User: The target is the pyrroloquinoline quinone biosynthesis peptide chaperone PqqD from Sedimenticola.

Target sequence: MTVQDVPFNLNDRPVLNSVFLFRWEEQEQAFLLLYPEGIIKLNDSAGNILKLCDGEKTLAVIIAELKSLFGSDDIEGDIYNFMEVAHGKGWIEAKN

Starting nanobody, numbered sequentially: QVQLVESGGALVQPGGSLRLSCAASGFTLRTGATRWYRQAPGKEREWVAGIYGERGYTSYEDSVKGRFTISRDDARNTVYLQMNSLKPEDTAVYYCAKRENPFFVNEKTYWGQGTQVTVSS

Structure prediction before any mutation:
């Protein structure tokens, strides 16, 4: 497996790697990413981004939706940073 | 101990230029998010510019686009804000802020003490 420093293009369709299950956990008041060997507890920003990584939305659409939801132009940088880190951790893949 | 120190603030005339520095110790600025904010007297602190991740993606508030440039020197562990074509409305205390892992619960933002920029004739 090769770790690549490859940015997502605006036309890519990020999708959660099938080894993970993504859900909101009411008792923890947090988004969780579940996999066979453990659980990852995400903050609200990461969870809301990952919720939109369904393999159908392009990155351009994801950015637009999150800007609309949070009303802040500064969130775009956080989205790119998330995509870079999440791809490097194997959480998401580009579907195109 | 984690510390951010801003420097470079000064009094300049309209149309002038300044370069602000944000030097970090105790952690690296190469990853995560480093942002500049500013606060004018009687106003709320507002975001100005940010540099994100190892790739160094940059973004800017609309009123400073084309005039301000954020950059990062990994060897000096320092982020810069180059401010050109300064206007009186750019007068503010400028703050550097760092967030390493914005994706996990309990991630904190670290702030510097600020540096004063005054633009007047």

All structures and binding changes here are computed predictions, not observations.

How does the binder edit Gly53→Lys alter recognition of the target?

Advisor: Predicted recognition worsens, so the starting design stays. Gly53, in CDR2, only grazes target Asn81 and Glu84, and with lysine there is no reliable pose. A long side chain may not fit here, even with an opposite charge nearby.

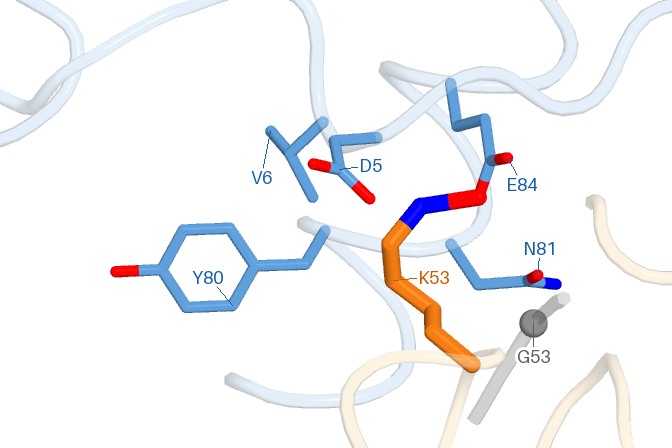
Gly53→Lys near target Asn81 and Glu84, with the old residue gray, the new one orange and the target's residues blue. In every panel, a dashed line is a polar contact in that particular model; the text counts only contacts that most of the models share.

User: How does Tyr57→Asn fare against the starting design?

Advisor: It is predicted to fare worse and is dropped. In CDR2, Tyr57 hydrogen-bonds to target Glu76 and lies against Glu76, Gly77 and Tyr80. The variant cannot be placed with confidence, plausibly because asparagine lacks the ring's reach and surface.

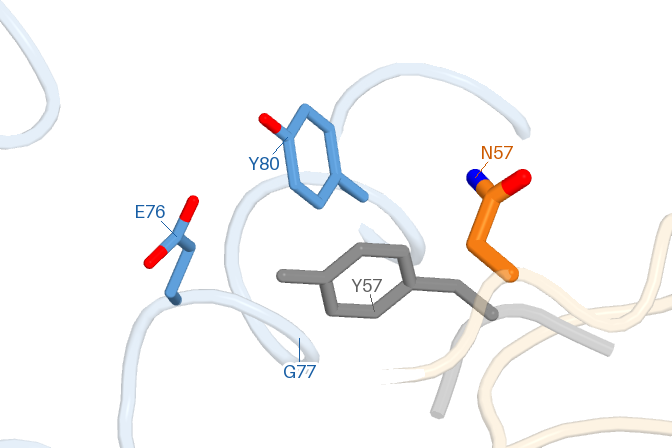
Tyr57→Asn beside target Glu76, Gly77 and Tyr80.

User: Would Arg35→Tyr hurt binding?

Advisor: Yes, it is predicted to hurt, so Arg35 stays. This CDR1 arginine forms a salt bridge with target Asp78. Neutral tyrosine cannot replace that charge pairing, which may be why no dependable pose emerges.

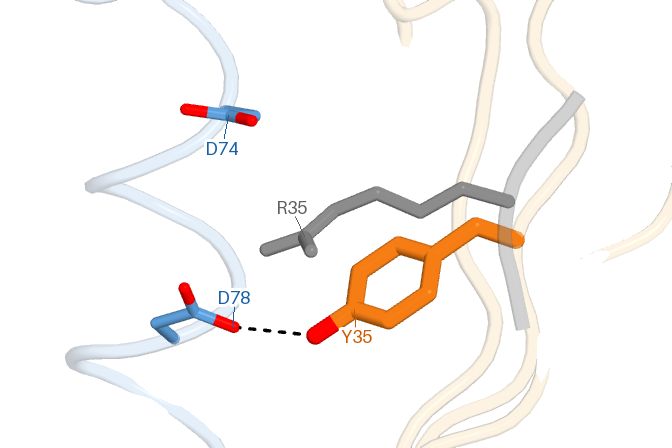
Arg35→Tyr near target Asp74 and Asp78.

User: How does Arg35→Asn alter recognition?

Advisor: Predicted recognition worsens, and the edit is discarded. Asparagine also forfeits the salt bridge to target Asp78, and the pose is uncertain. With both a large and a small neutral residue losing, the positive charge probably matters.

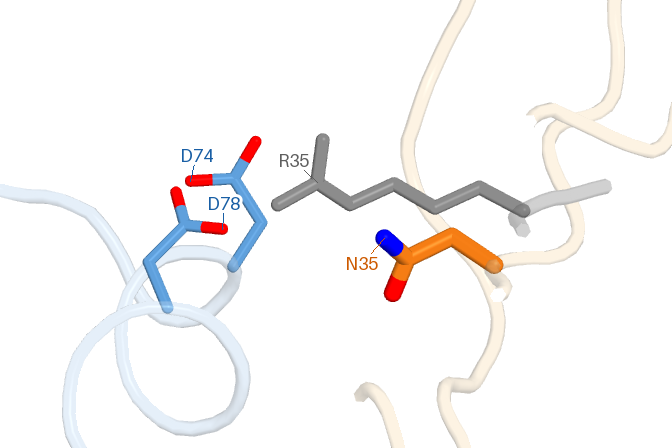
Arg35→Asn near target Asp74 and Asp78.

User: How does Arg55→Ser fare?

Advisor: It is predicted to fare better and becomes the best design so far. Arg55, in CDR2, hydrogen-bonds to the backbone of target Asp5 and rests against Asp5, Pro7 and Glu84. Serine still touches Asp5 and now hydrogen-bonds to Glu84 through both backbone and side chain. A short hydroxyl donor seems well placed to meet that carboxylate.

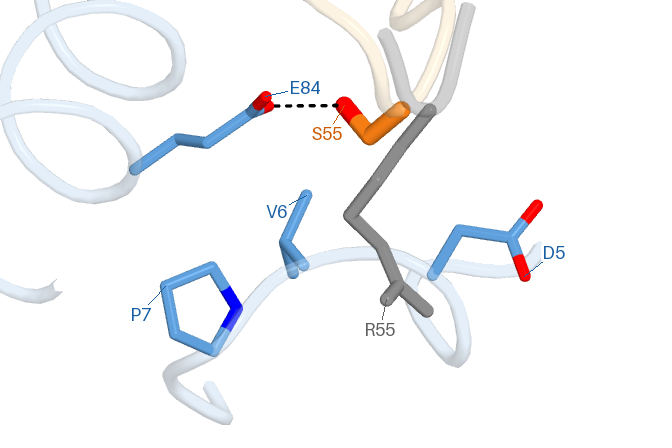
Arg55→Ser among target Asp5, Val6, Pro7 and Glu84.

User: Would Tyr52→Asn + Tyr57→Lys + Pro102→Asn hurt this new design?

Advisor: Yes, predicted binding is far worse, and none is kept. In CDR2, Tyr52 hydrogen-bonds to target Asp74 and covers Gly77 and Asn81, while binder Tyr57 holds target Glu76, Gly77 and Tyr80. The backbone of Pro102, in CDR3, bonds to target Asn43. Losing both rings may strip away helix packing, but the variant has no trustworthy pose and no edit can be singled out.

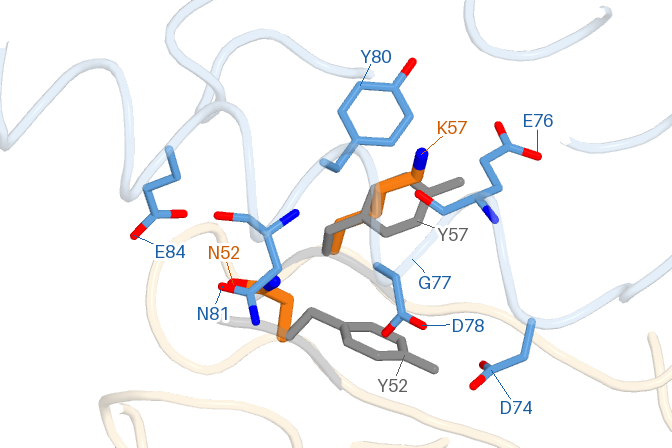
Tyr52→Asn + Tyr57→Lys laid onto the earlier pose, near target Asp74, Glu76, Gly77, Tyr80 and Asn81.

User: What does Ser55→Asp do to recognition?

Advisor: Predicted recognition worsens sharply, so Ser55 remains. Serine's hydroxyl bonds to target Glu84, whereas aspartate would bring a like charge beside it. Repulsion is a likely cause, though the variant's placement is unresolved.

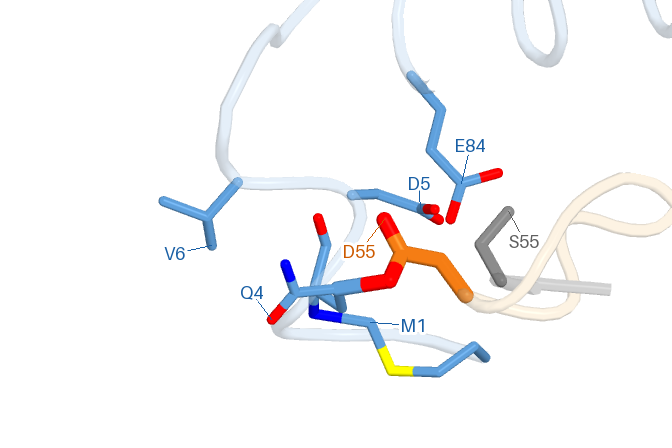
Ser55→Asp near target Asp5, Val6 and Glu84.

User: How does Gly53→Asn + Ser55→Asn + Phe103→Ile compare with the best design so far?

Advisor: It is predicted to fare far worse and is set aside. Phe103, in CDR3, sits against target Ala46, Asn81, Phe82 and Val85 and pairs backbones with Asn43. Isoleucine may fill that space poorly, and the asparagines may crowd CDR2 against target Glu84. No reliable pose emerges, and this round cannot separate those effects.

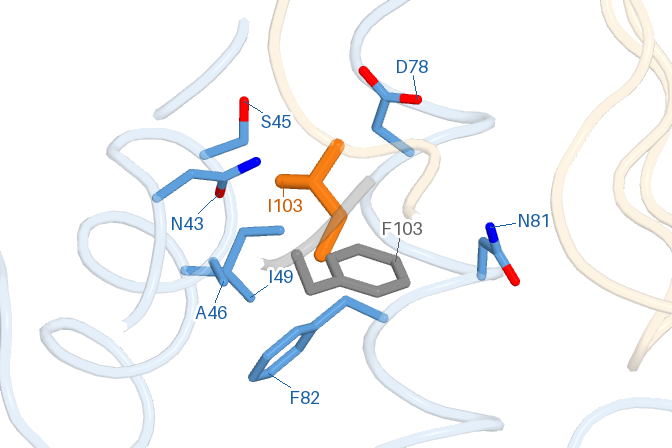
Phe103→Ile laid onto the earlier pose, near target Asn43, Ala46, Asn81 and Phe82.

User: Would Glu54→Val + Phe104→Ser + Val105→Pro hurt binding?

Advisor: No, it is predicted to help, and all three edits carry forward. In CDR2, Val54 keeps the backbone hydrogen bond to target Glu84 while removing a negative charge beside it. In CDR3, Ser104 gives up phenylalanine's contact with target Trp91 and bonds through its backbone to Asn43. Pro105 touches target Lys41, as valine does, and adds Leu42.

Nearby, binder Pro102 gains packing against target Asn81, Phe82 and Val85, while binder Phe103 leaves Asn81. Less repulsion and a stiffer, better-seated loop could both contribute, but no edit is isolated.

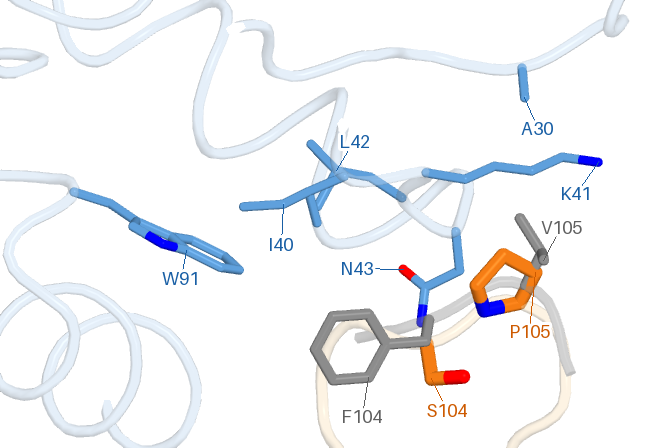
Phe104→Ser + Val105→Pro near target Lys41, Leu42, Asn43 and Trp91.

User: How does Ala33→Asn + Ser55→Asn + Tyr57→Ile alter recognition?

Advisor: Predicted recognition becomes far worse, so the edits are dropped. In CDR1, Ala33 only brushes target Asn81, whereas Asn33 hydrogen-bonds to target Asp78. But the binder shifts: Ile57 meets target Asn81 and Glu84 instead of Tyr80, binder positions 54 and 55 lose their bonds to Glu84, and binder Pro102 loses its bond to target Asn43. New contacts with target Asp78 and Ser45 apparently do not compensate.

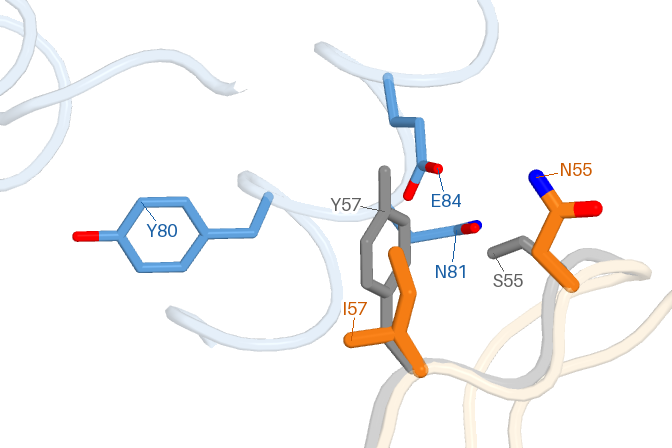
Ser55→Asn + Tyr57→Ile near target Tyr80, Asn81 and Glu84, with the old binder laid onto the new pose.

User: How does Val54→Asn + Ser55→Ile + Phe103→Leu fare?

Advisor: It is predicted to fare far worse and is not kept. Both CDR2 positions retain their backbone bonds to target Glu84, but isoleucine lacks serine's hydroxyl bond. Binder Leu103 still reaches target Phe82, Val85, Lys89 and Trp91, yet loses Leu42 and the hydrogen bonds to Asn43. Both CDR3 prolines also lose packing, so the cost may be spread over two loops.

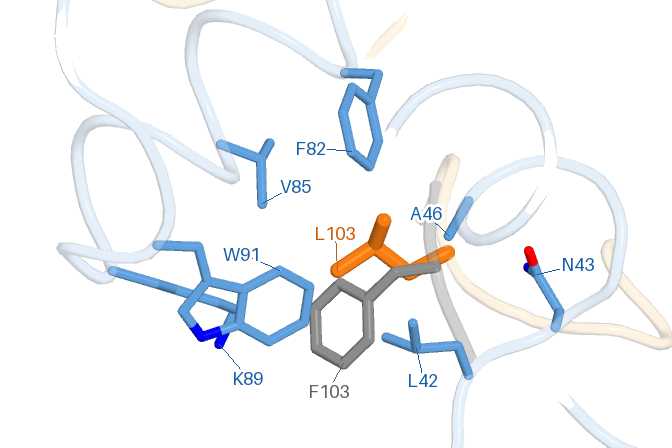
Phe103→Leu among target Leu42, Asn43, Phe82, Val85, Lys89 and Trp91.

User: Would Arg35→Tyr hurt the best design so far?

Advisor: Yes, it is predicted to hurt badly, and arginine stays. Here Arg35 forms salt bridges with both target Asp74 and Asp78. Tyrosine again yields no convincing pose, supporting the need for a positive charge at this acidic patch.

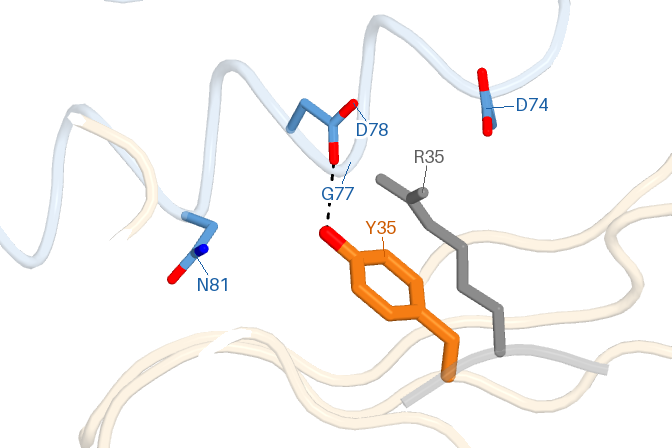
Arg35→Tyr near target Asp74, Gly77, Asp78 and Asn81.

User: How does Ser55→Leu + Tyr57→Thr + Arg99→Ala change recognition?

Advisor: Predicted recognition worsens greatly, so none is adopted. The edits remove the hydroxyl that bonds to target Glu84, the ring against Tyr80 and a CDR3 salt bridge to Asp78. Any of these losses could explain why the variant cannot be placed reliably.

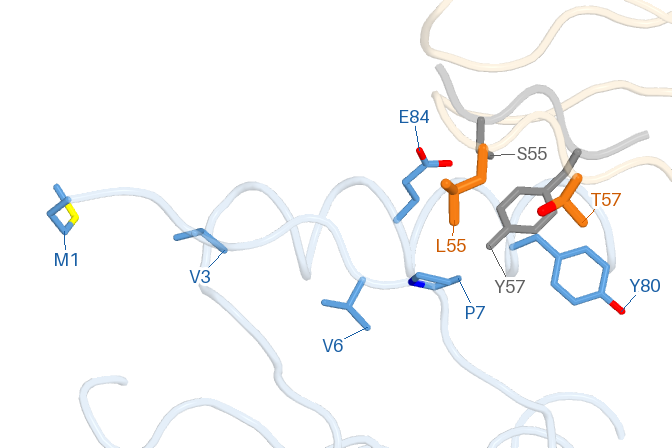
Ser55→Leu + Tyr57→Thr near target Val6, Tyr80 and Glu84.

User: How does Asn106→Asp fare?

Advisor: It is predicted to fare about equally, so Asn106 stays. Neither residue at this CDR3 position makes lasting contact with the target, which may be why the added charge matters little.

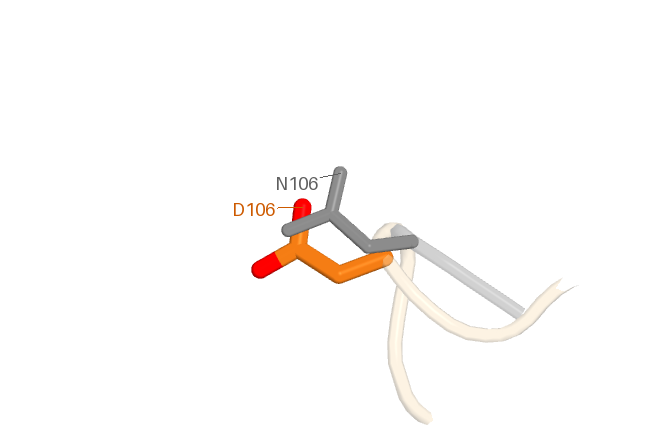
Asn106→Asp, with no target residue close enough to draw.

User: Would Thr58→Ile + Pro105→Thr + Lys108→Arg hurt binding?

Advisor: Yes, it is predicted to hurt, and the edits are left behind. Binder Thr105 keeps proline's contact with target Lys41 but loses Leu42. Positions 58 in CDR2 and 108 in CDR3 have no consistent target contact before or after. Losing proline is the visible suspect, though it is not tested alone.

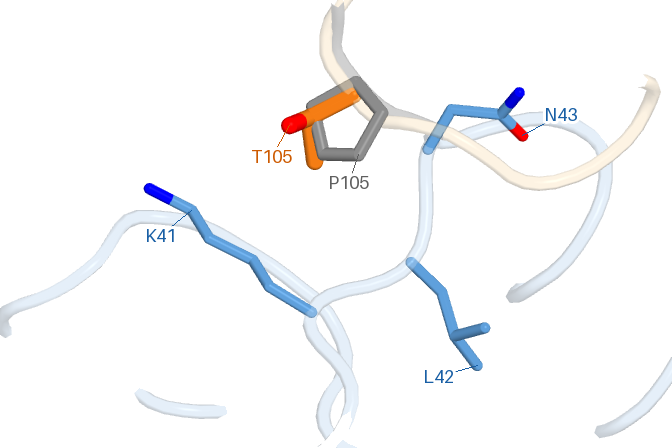
Pro105→Thr beside target Lys41, Leu42 and Asn43.

User: How does Thr58→Leu alter recognition?

Advisor: Predicted recognition improves, making this the best design so far. Neither threonine nor leucine at this CDR2 position steadily touches the target, so the contacts do not explain the gain.

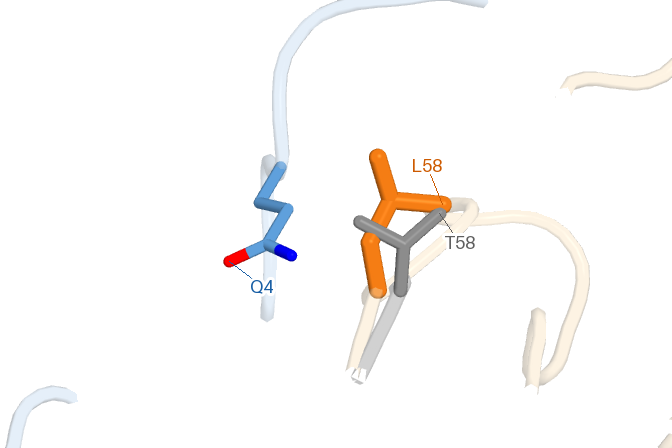
Thr58→Leu with target Gln4.

User: How does Phe103→Trp fare against that design?

Advisor: It is predicted to fare about equally, so Phe103 stays. Tryptophan preserves the backbone hydrogen bonds with target Asn43 and the packing against Ile40, Leu42, Phe82, Lys89 and Trp91, losing only Val85. This largely hydrophobic site seems to accept either aromatic side chain.

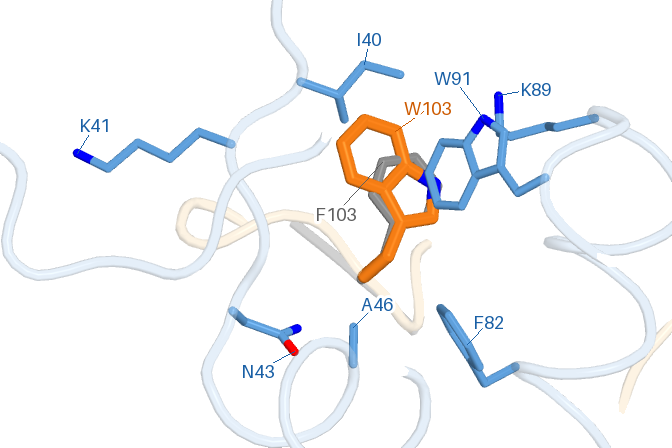
Phe103→Trp among target Ile40, Asn43, Phe82, Lys89 and Trp91.

User: Which design is best overall, and what does this target want?

Advisor: The best carries Glu54→Val + Arg55→Ser + Thr58→Leu + Phe104→Ser + Val105→Pro. It is predicted to bind far better than the start, with a confidently modelled interface.

Final sequence: QVQLVESGGALVQPGGSLRLSCAASGFTLRTGATRWYRQAPGKEREWVAGIYGVSGYLSYEDSVKGRFTISRDDARNTVYLQMNSLKPEDTAVYYCAKRENPFSPNEKTYWGQGTQVTVSS

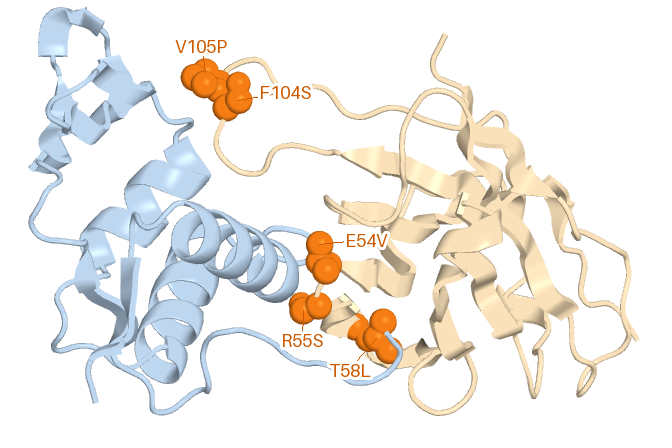
The final complex, with the target pale blue, the binder pale orange and side chains that differ from the start as orange spheres.

The predictions favor arginines at binder positions 35 and 99 facing target Asp78, and tyrosines at 52 and 57 lying along the target helix from Glu76 to Asn81. Single edits support Arg35 and Tyr57 most directly. Near target Glu84, they favor a compact, uncharged CDR2 stretch: Gly53, Val54 and a hydrogen-bonding Ser55. Binder Leu58 helps for reasons that remain unclear.

In CDR3, they favor an aromatic residue at 103 against target Leu42, Phe82 and Trp91, with the binder's prolines at 102 and 105 packing on either side and the loop's backbone bonding to target Asn43.

They argue against neutral replacements for binder Arg35, lysine at 53, losing the ring at 57, and acidic or bulky residues at 55. Aliphatic replacements at 103 also look unfavorable, though that evidence comes only from combined edits.